Designing a nanobody against inositol monophosphatase

Target, inositol monophosphatase from Sulfolobaceae: MREVLVKITKEIISFLYEEKDKQGIDKIIGKHGNDVTRVIDKKSEELIFDRLNHSGYKFMFVSEEAGVVNKENYEYIAIIDPLDGSTNYLNGIPWSSVSIAVYRRGEKDILSSFTGVVGNIFTKKIYSYDENFSYIDEEKISTPHPPDRLLILAYFSRSRLLSVKNFLDSLNADYKIRSLGSASLDMILVCTGKASIYFDVRGKLRNVDVAASSNFCKRLGIIPRNSRLEEIRVGIEKVEQIQEIILSSDQNLLNLIALSLQKA

Starting nanobody, numbered sequentially: QVQLQESGGGLVQAGGSLRLSCAASGSISNIVMMGWYRQAPGKQRELLASINGNGQTIYADSVKDRFTISRDNAKNTVYLQINSLKPEDTAVYYCNSFTIDKSGKINRYWGQGTQVTVSS

Predicted complex (target, then binder):
């Protein structure tokens, strides 16, 4: 199945790359509270559904725009983010992705995916995993060496400012902090040894945003956690919100951020 | 560079106690966090407890009721009090330090370990 997902994702990211400069792709066609669905989001999603439906596998879809799309008879659940970092994509910031995580019927937890893929729309790099391994452009990778330079990928709201300040104060140095705008690609930076820590404590992420990247990281021994350092536990049968996610290959950075978040 | 020296391990009977020590020397001003880990034969190394420069502590659930981490800043030494010892606590116990220098460079230092053996 992994090779089929890789082929599909290459098609989707090529489509999205060619569409990025076309007129009308940003038109709003739906709303869900403060969230909007744009033409390009729906086009990406529909193309993904079409390719998966013609793959020879039977899926139920859980997707950002459509929600749950039931089939009469399915064996797998596909968790889909058809355009992660859509603001980046529409504004020409080259940090946006497509992600697909696949689960067997009866699985219940976000970390139980057996195969999946994240495709970078702008670099064309493909990040994928099977039951045991993670791959970059079909090359198997091993657990990276932890980075030796502090780079922080961080997302937080006003209500968490004091906790984040306390974390930053606990560091003995100047630091580089980024909010790059794609959760899946930020997590991949951590899990490939390029960034020190990723955290999002806004309460705005959803399972579709992080399902594939979380399982990619898991094969590398790097597990997404909450502020109590417990593995994240999120369902897969509908779109669900995630309150807190912390990801680092470094136990010390995990401990520092957890101490700061638990003690406001 | 930071050097870490563990001490205080040994043979103890079940129900007993030990106090492990980890003395830090060298470029100690860059230490942000110190911790205790253990590794039993055939198992992965596991975190037991950590302490930061402000004295805040984290414990693994498996040991939080029996183990206490503390720090003596004047001696640059971190202690692990390990009580109510069980045969399954038998392992090599490692001290770790986490440093960040002024330029943002991260270094991670390990001691050589101290053996704790708990007889039944």
């Amino acid at each position: 199945m992994r090779e089929v997902l890789v082929k599909i994702t290459k098609e989707i990211i090529s489509f999205l790359y060619e569409e990025k400069d076309k007129q009308g792709i940003d038109k709003i066609i739906g709303k869900h509270g403060n969230d909007v669905t744009r033409v390009i989001d729906k086009k990406s999603e529909e193309l993904i559904f079409d390719r998966l439906n013609h793959s020879g596998y039977k899926f139920m879809f859980v997707s950002e725009e459509a929600g749950v799309v039931n089939k009469e008879n399915y064996e797998y659940i596909a968790i889909i983010d058809p355009l992660d970092g859509s603001t980046n994509y529409l504004n020409g910031i080259p940090w946006s992705s497509v992600s697909i995580a696949v689960y067997r019927r009866g699985e219940k937890d976000i970390l139980s995916s057996f195969t999946g893929v994240v495709g970078n729309i702008f670099t064309k790099k493909i990040y994928s995993y099977d039951e045991n391994f993670s791959y970059i452009d079909e090359e198997k990778i091993s657990t990276p060496h932890p980075p030796d330079r502090l780079l922080i990928l961080a997302y937080f709201s006003r209500s968490r400012l004091l906790s984040v300040k306390n974390f930053l104060d606990s560091l003995n140095a100047d630091y580089k902090i980024r909010s790059l705008g794609s959760a899946s690609l930020d997590m991949i930076l951590v899990c490939t040894g390029k960034a020190s820590i990723y955290f999002d404590v806004r309460g705005k992420l959803r399972n579709v945003d992080v399902a594939a990247s979380s399982n990619f990281c898991k094969r590398l021994g790097i597990i997404p956690r909450n502020s109590r350092l417990e593995e994240i536990r999120v369902g897969i049968e509908k779109v669900e919100q995630i309150q807190e996610i912390i990801l680092s290959s470094d136990q010390n950075l995990l401990n520092l951020i957890a101490l700061s978040l638990q003690k406001a | 560079q930071v050097q870490l020296q563990e001490s205080g391990g040994g043979l103890v009977q079940a129900g007993g106690s030990l106090r492990l020590s980890c003395a830090a020397s060298g470029s100690i001003s860059n230490i942000v966090m110190m911790g205790w880990y253990r590794q039993a034969p055939g198992k992965q190394r596991e975190l037991l407890a950590s302490i930061n420069g402000n004295g805040q502590t984290i414990y693994a659930d498996s040991v939080k009721d029996r183990f206490t981490i503390s720090r003596d800043n004047a001696k640059n030494t971190v202690y692990l009090q390990i009580n109510s010892l069980k045969p399954e606590d038998t392992a090599v116990y490692y001290c770790n330090s986490f440093t960040i220098d002024k330029s943002g460079k991260i270094n991670r230092y390990w001691g050589q370990g101290t053996q704790v053996t708990v007889s039944s």

Every structure and binding outcome here comes from computation, and none from measurement.

1. Problem: What does Ser29→Tyr + Ser50→Ala + Asn96→Lys + Gly104→Tyr do to the starting binder? Solution: The design is computed to be strongly unfavorable, so the start remains the current lead. No reliable pose emerges. Alanine cannot keep Ser50's hydrogen bond to target Asn255, and tyrosine might disturb Gly104's backbone bond to target Leu150, but no single swap can be blamed.

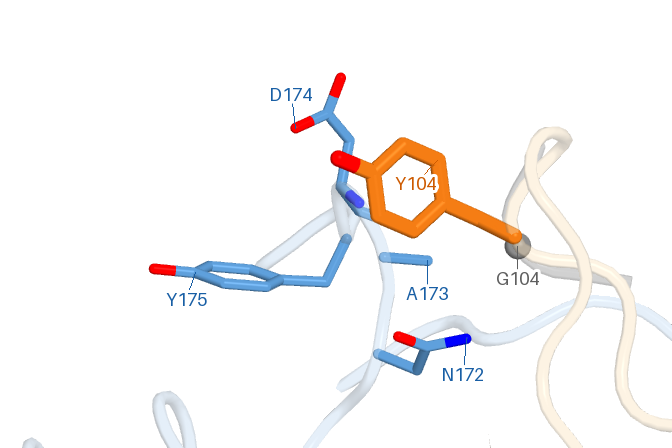
Gly104→Tyr, laid onto the earlier pose near target Asn172 to Tyr175, with the old side chain gray, the new one orange and target residues blue. Only one of the repeated predictions is pictured each time, with dashes for its possible hydrogen bonds; the text goes by what most predictions agree on, which may be fewer bonds.

2. Problem: How does Ile100→Val + Ser103→Asp fare? Solution: This pair is computed to be favorable and becomes the current lead. The smaller valine still rests against target Ala173 but withdraws from Leu150 and Leu171. Binder Asp103 keeps only the backbone bond of serine's two hydrogen bonds to target Arg149. These losses do not explain the gain.

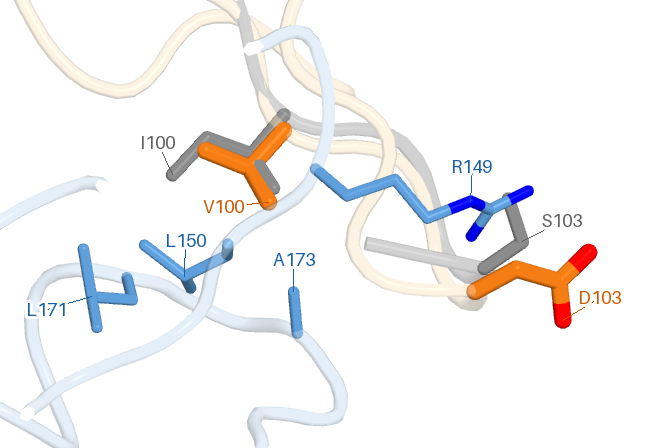
Ile100→Val + Ser103→Asp beside target Arg149, Leu150, Leu171 and Ala173.

3. Problem: What follows from Ile106→Arg, in CDR3? Solution: It is computed to be highly unfavorable and is dropped. Isoleucine pairs backbones with target Asp148 and lies against Asp148, Arg149 and Leu150, whereas the variant cannot be placed with confidence. A second positive charge may be unwelcome near binder Arg108, which already pairs with target Asp250.

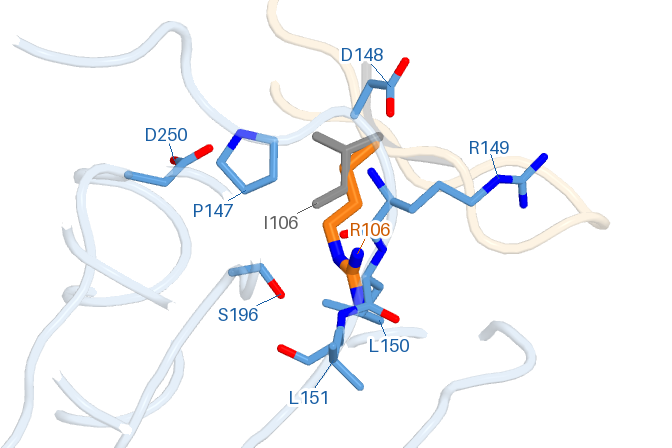
Ile106→Arg, laid onto the earlier pose near target Asp148, Arg149, Leu150 and Asp250.

4. Problem: And Phe98→Gly + Asp101→Pro? Solution: Computed to be very unfavorable, this design is set aside, its binding pose uncertain. Binder Phe98 covers target Asp250, Asn252, Leu253 and Leu256, while binder Asp101 only grazes target Ala173. Removing the ring probably leaves a gap, though proline could also distort CDR3.

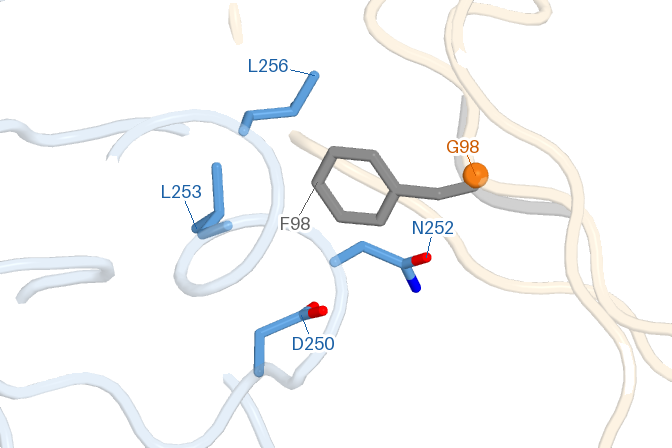
Phe98→Gly, laid onto the earlier pose near target Asp250, Asn252, Leu253 and Leu256.

5. Problem: What about Met33→Leu + Gln56→Asp + Ile58→Leu + Arg108→Thr? Solution: Together they are computed to be favorable, and all four join the current lead. In CDR1, Leu33 keeps target Asn252 and Leu256 but releases Asn255. In CDR2, Asp56 trades contact with target Leu259 for a salt bridge to Lys263, and Leu58 retains target Asn255 and Leu259. Binder Thr108 hydrogen-bonds to target Asn252, giving up arginine's contacts with Pro146, Pro147 and Asp250. The new polar pairings may help, but no swap is tested alone.

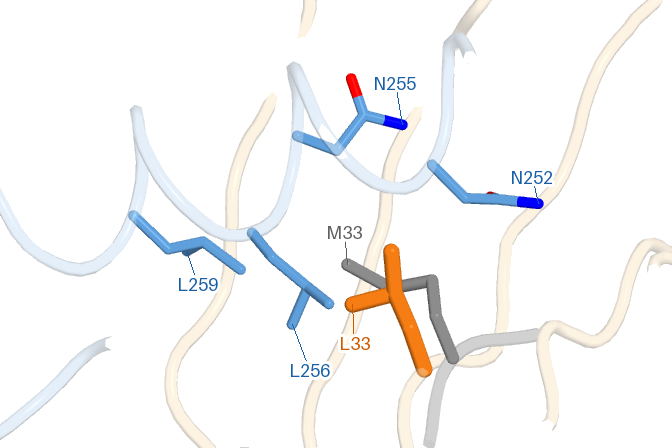
Met33→Leu beside target Asn252, Asn255, Leu256 and Leu259.

6. Problem: How does the target receive Val32→Ile + Ser50→His? Solution: The result is computed to be sharply unfavorable, and the current lead stands. Binder Val32 sits against target Leu171 and Asn172, and binder Ser50 hydrogen-bonds to target Asn255. Both replacements are larger, so crowding is plausible, but there is no dependable pose to check.

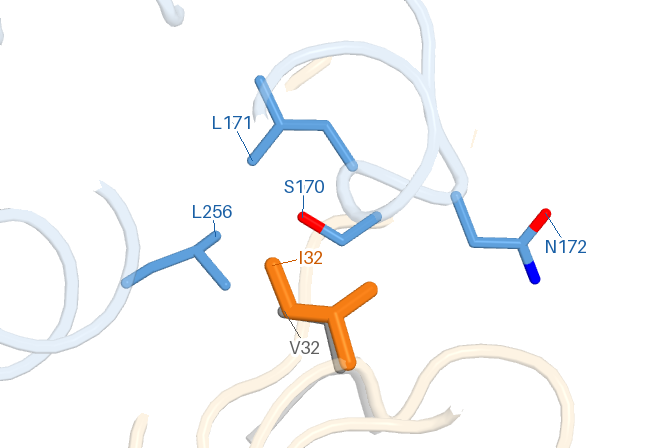
Val32→Ile near target Ser170, Leu171, Asn172 and Leu256.

7. Problem: What does Ile106→Arg do in the current lead? Solution: Here it is computed to be favorable and is kept. Isoleucine touches target Asp148 and Leu150. Arginine retains Leu150, reaches Leu253, hydrogen-bonds to the backbones of Pro147 and Asp148, and forms a salt bridge with Asp250. Elsewhere, binder Asp61 gains a salt bridge to target Arg228, and binder Gly104 loses its bond to target Leu150. The reversal from design 3 probably reflects Arg108→Thr freeing Asp250 for a new partner, although three other swaps came with it.

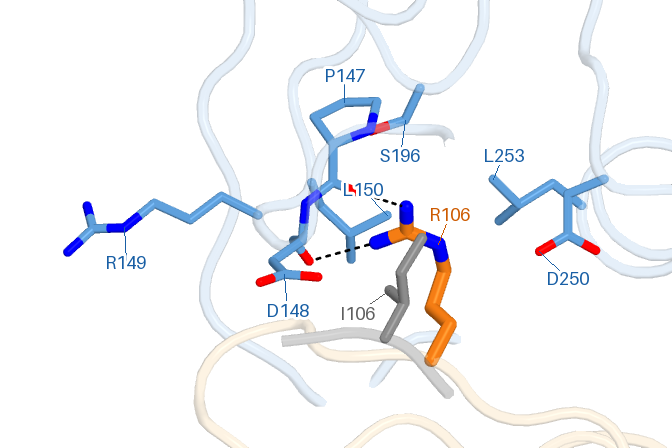
Ile106→Arg among target Pro147, Asp148, Leu150, Asp250 and Leu253.

8. Problem: Where does Asn52→Tyr + Val100→Leu take the binder? Solution: It is computed to be strongly unfavorable, and neither swap is kept. Binder Asn52 leans on target Leu259, and binder Val100 skims target Leu150, Leu171 and Ala173. The variant finds no convincing placement. Shape may matter more than size at position 100, where isoleucine fits in the starting design, or the tyrosine may be too bulky.

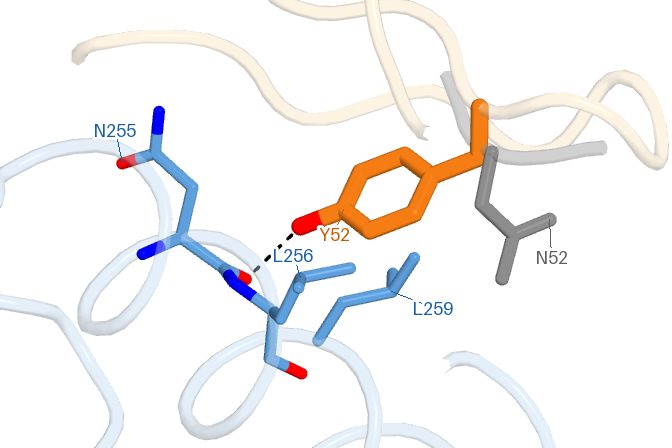
Asn52→Tyr near target Asn255, Leu256 and Leu259.

9. Problem: What does Gly104→Tyr do alone? Solution: The swap is computed to be unfavorable and is left behind. Glycine hardly meets the target, whereas tyrosine lies against target Asp174, Tyr175 and Lys176 and restores the backbone bond to Leu150. However, binder Lys102 loses its backbone bond to target Asp174, Asp61 its bridge to target Arg228, and Asp56 its contact with target Leu259. The local gain apparently costs more elsewhere.

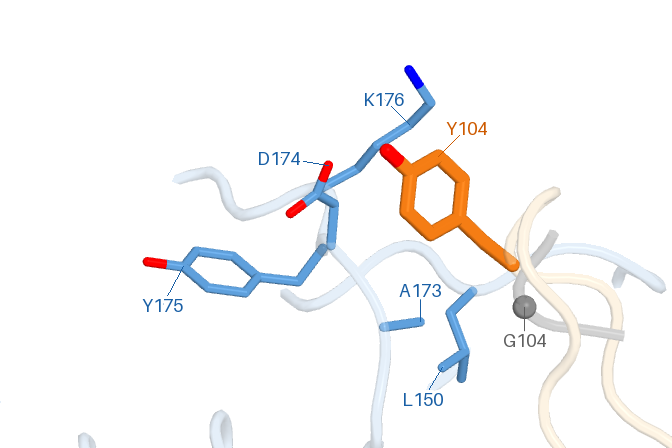
Gly104→Tyr beside target Leu150, Asp174, Tyr175 and Lys176.

10. Problem: What is the effect of Asp101→Thr? Solution: It is computed to be favorable and enters the current lead. Either residue only brushes target Ala173, so direct contacts offer no explanation. Binder Asp103 no longer sits close to target Asp174, which suggests less repulsion between negative charges. Binder Tyr37 also leaves target Gln251.

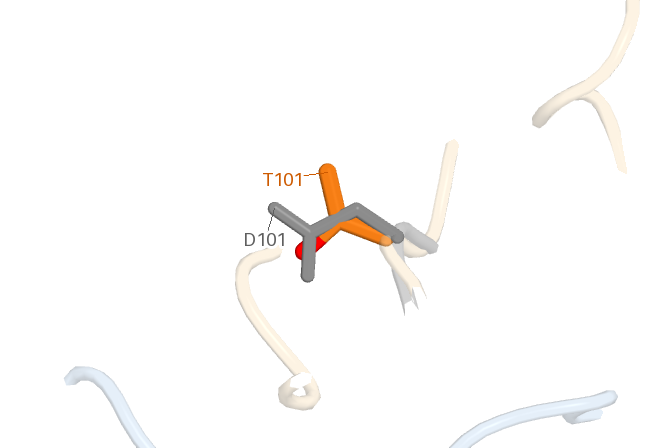
Asp101→Thr, with no target residue close enough to draw.

11. Problem: How does Thr57→Asp + Thr101→Val + Arg106→Lys + Thr108→Tyr compare? Solution: The set is computed to be highly unfavorable and is discarded. Binder positions 57 and 101 stay peripheral. Lys106 keeps the bridge to target Asp250 but loses Pro147 and Leu253, while Tyr108 moves its hydrogen bond from target Asn252 to Asp250. Binder Phe98 loses target Asp250, and Asn52 and Asp56 lose target Leu259. Lysine may lack arginine's hydrogen-bonding reach, or tyrosine may crowd the site.

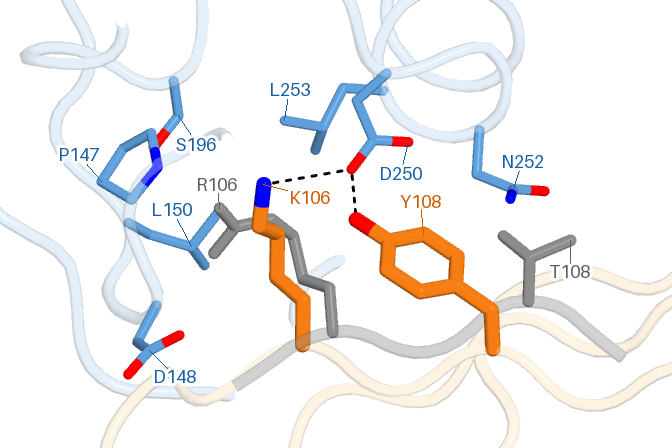
Arg106→Lys + Thr108→Tyr among target Pro147, Asp148, Asp250, Asn252 and Leu253.

12. Problem: What comes of Phe98→Ser + Asp103→Ile? Solution: This design is computed to be very unfavorable, leaving the current lead in place. Serine hydrogen-bonds to target Asn252 but abandons the ring's contacts with Asp250, Leu253 and Leu256. Binder Arg106 also loses its bond to target Asp148. Since position 103 stays at the margin, lost hydrophobic packing is the likelier cause.

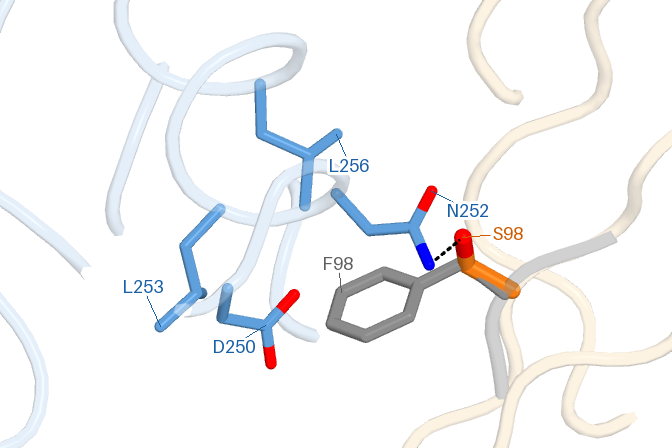
Phe98→Ser near target Asp250, Asn252, Leu253 and Leu256.

13. Problem: What happens with Val32→Ser + Asp56→Met + Leu58→Val + Phe98→His? Solution: The combination is computed to be sharply unfavorable and goes no further. With no trustworthy pose, only chemistry offers clues. Methionine cannot form the salt bridge to target Lys263, valine has less reach toward Asn255 and Leu259, and histidine offers Leu253 and Leu256 a more polar ring. Binder Val32 has only faint contacts to lose.

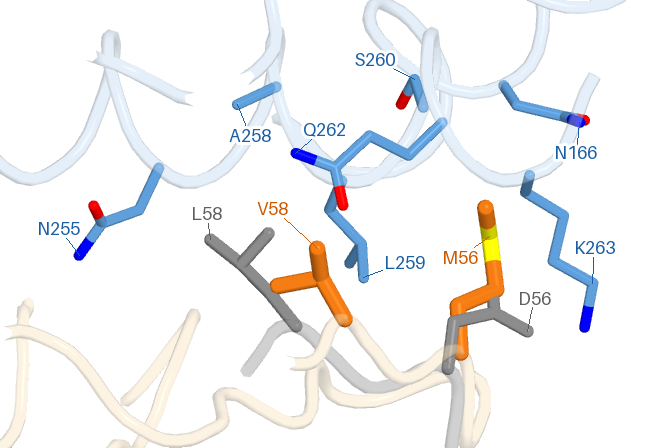
Asp56→Met + Leu58→Val near target Asn255, Leu259, Gln262 and Lys263.

14. Problem: And Leu58→Thr + Phe98→Trp + Thr101→Asn + Asp103→Ser? Solution: These swaps are computed to be strongly unfavorable, so none is carried forward. Binder Thr58 loses target Asn255, and Trp98 keeps target Asn252, Leu253 and Leu256 but loses Asp250. Positions 101 and 103 remain marginal. Binder Leu33 comes off target Leu256, and Arg106 loses target Leu253 and its bond to Asp148, perhaps because the larger ring displaces its neighbors.

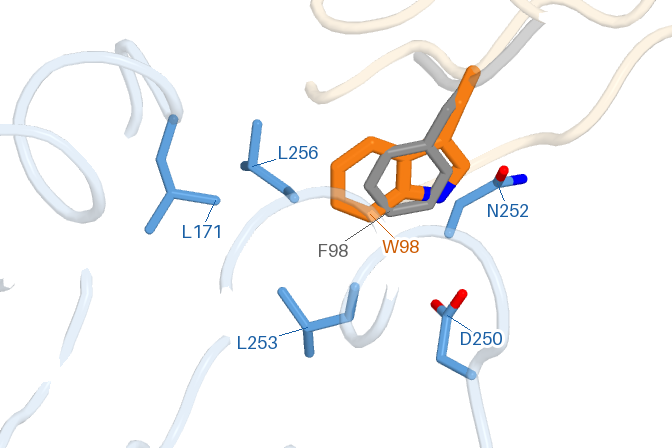
Phe98→Trp beside target Leu171, Asp250, Asn252, Leu253 and Leu256.

15. Problem: How does Leu33→Ser + Thr57→Val turn out? Solution: It is computed to be unfavorable, and the current lead holds. Leucine rests on target Asn252 and Leu256, whereas serine scarcely reaches Leu256. Binder position 57 stays peripheral, and Arg106 loses its bond to target Asp148. New contacts with target Gln251 and Asn255 apparently fail to compensate.

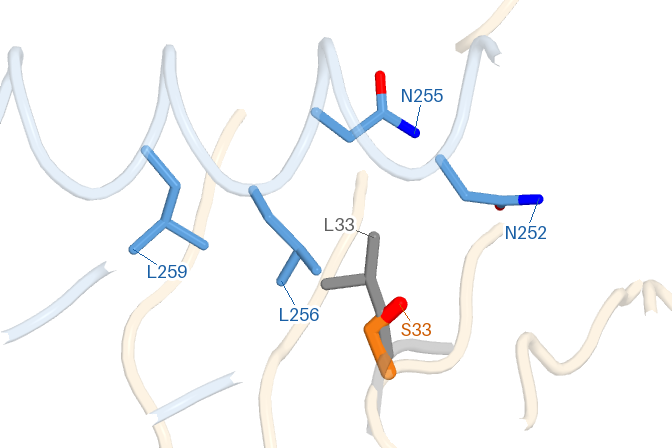
Leu33→Ser near target Asn252, Asn255, Leu256 and Leu259.

The best overall is design 10, computed to be far more favorable than the start, with a confidently predicted interface. It carries Met33→Leu + Gln56→Asp + Ile58→Leu + Ile100→Val + Asp101→Thr + Ser103→Asp + Ile106→Arg + Arg108→Thr.

Final sequence: QVQLQESGGGLVQAGGSLRLSCAASGSISNIVLMGWYRQAPGKQRELLASINGNGDTLYADSVKDRFTISRDNAKNTVYLQINSLKPEDTAVYYCNSFTVTKDGKRNTYWGQGTQVTVSS

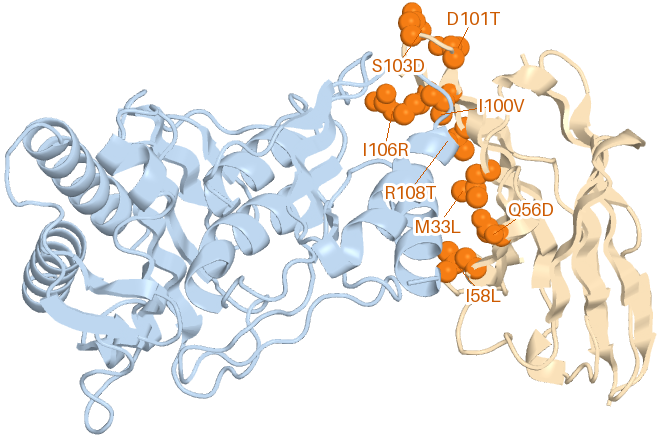
The whole final complex, with the target pale blue, the binder pale orange and side chains that differ from the start as orange spheres.

The predictions favor a binder that covers the target's helical leucines with well-fitted hydrophobic side chains: Phe98 on target Leu253 and Leu256, Leu33 on Leu256, and Leu58 on Leu259. Around these they favor complementary polar groups: binder Asp56 facing target Lys263, Asp61 facing Arg228, and Asn96 and Thr108 bonding to Asn252. Binder Arg106 suits target Asp250 and the nearby backbone, in a design with threonine at 108. At binder position 101, neutral threonine is preferred to aspartate.

They disfavor arginine at both 106 and 108, and tyrosine at 104. Replacing Phe98, shrinking Leu33 or Leu58, and changing Ser50 or Asn52 also look risky, although that evidence comes only from combined swaps.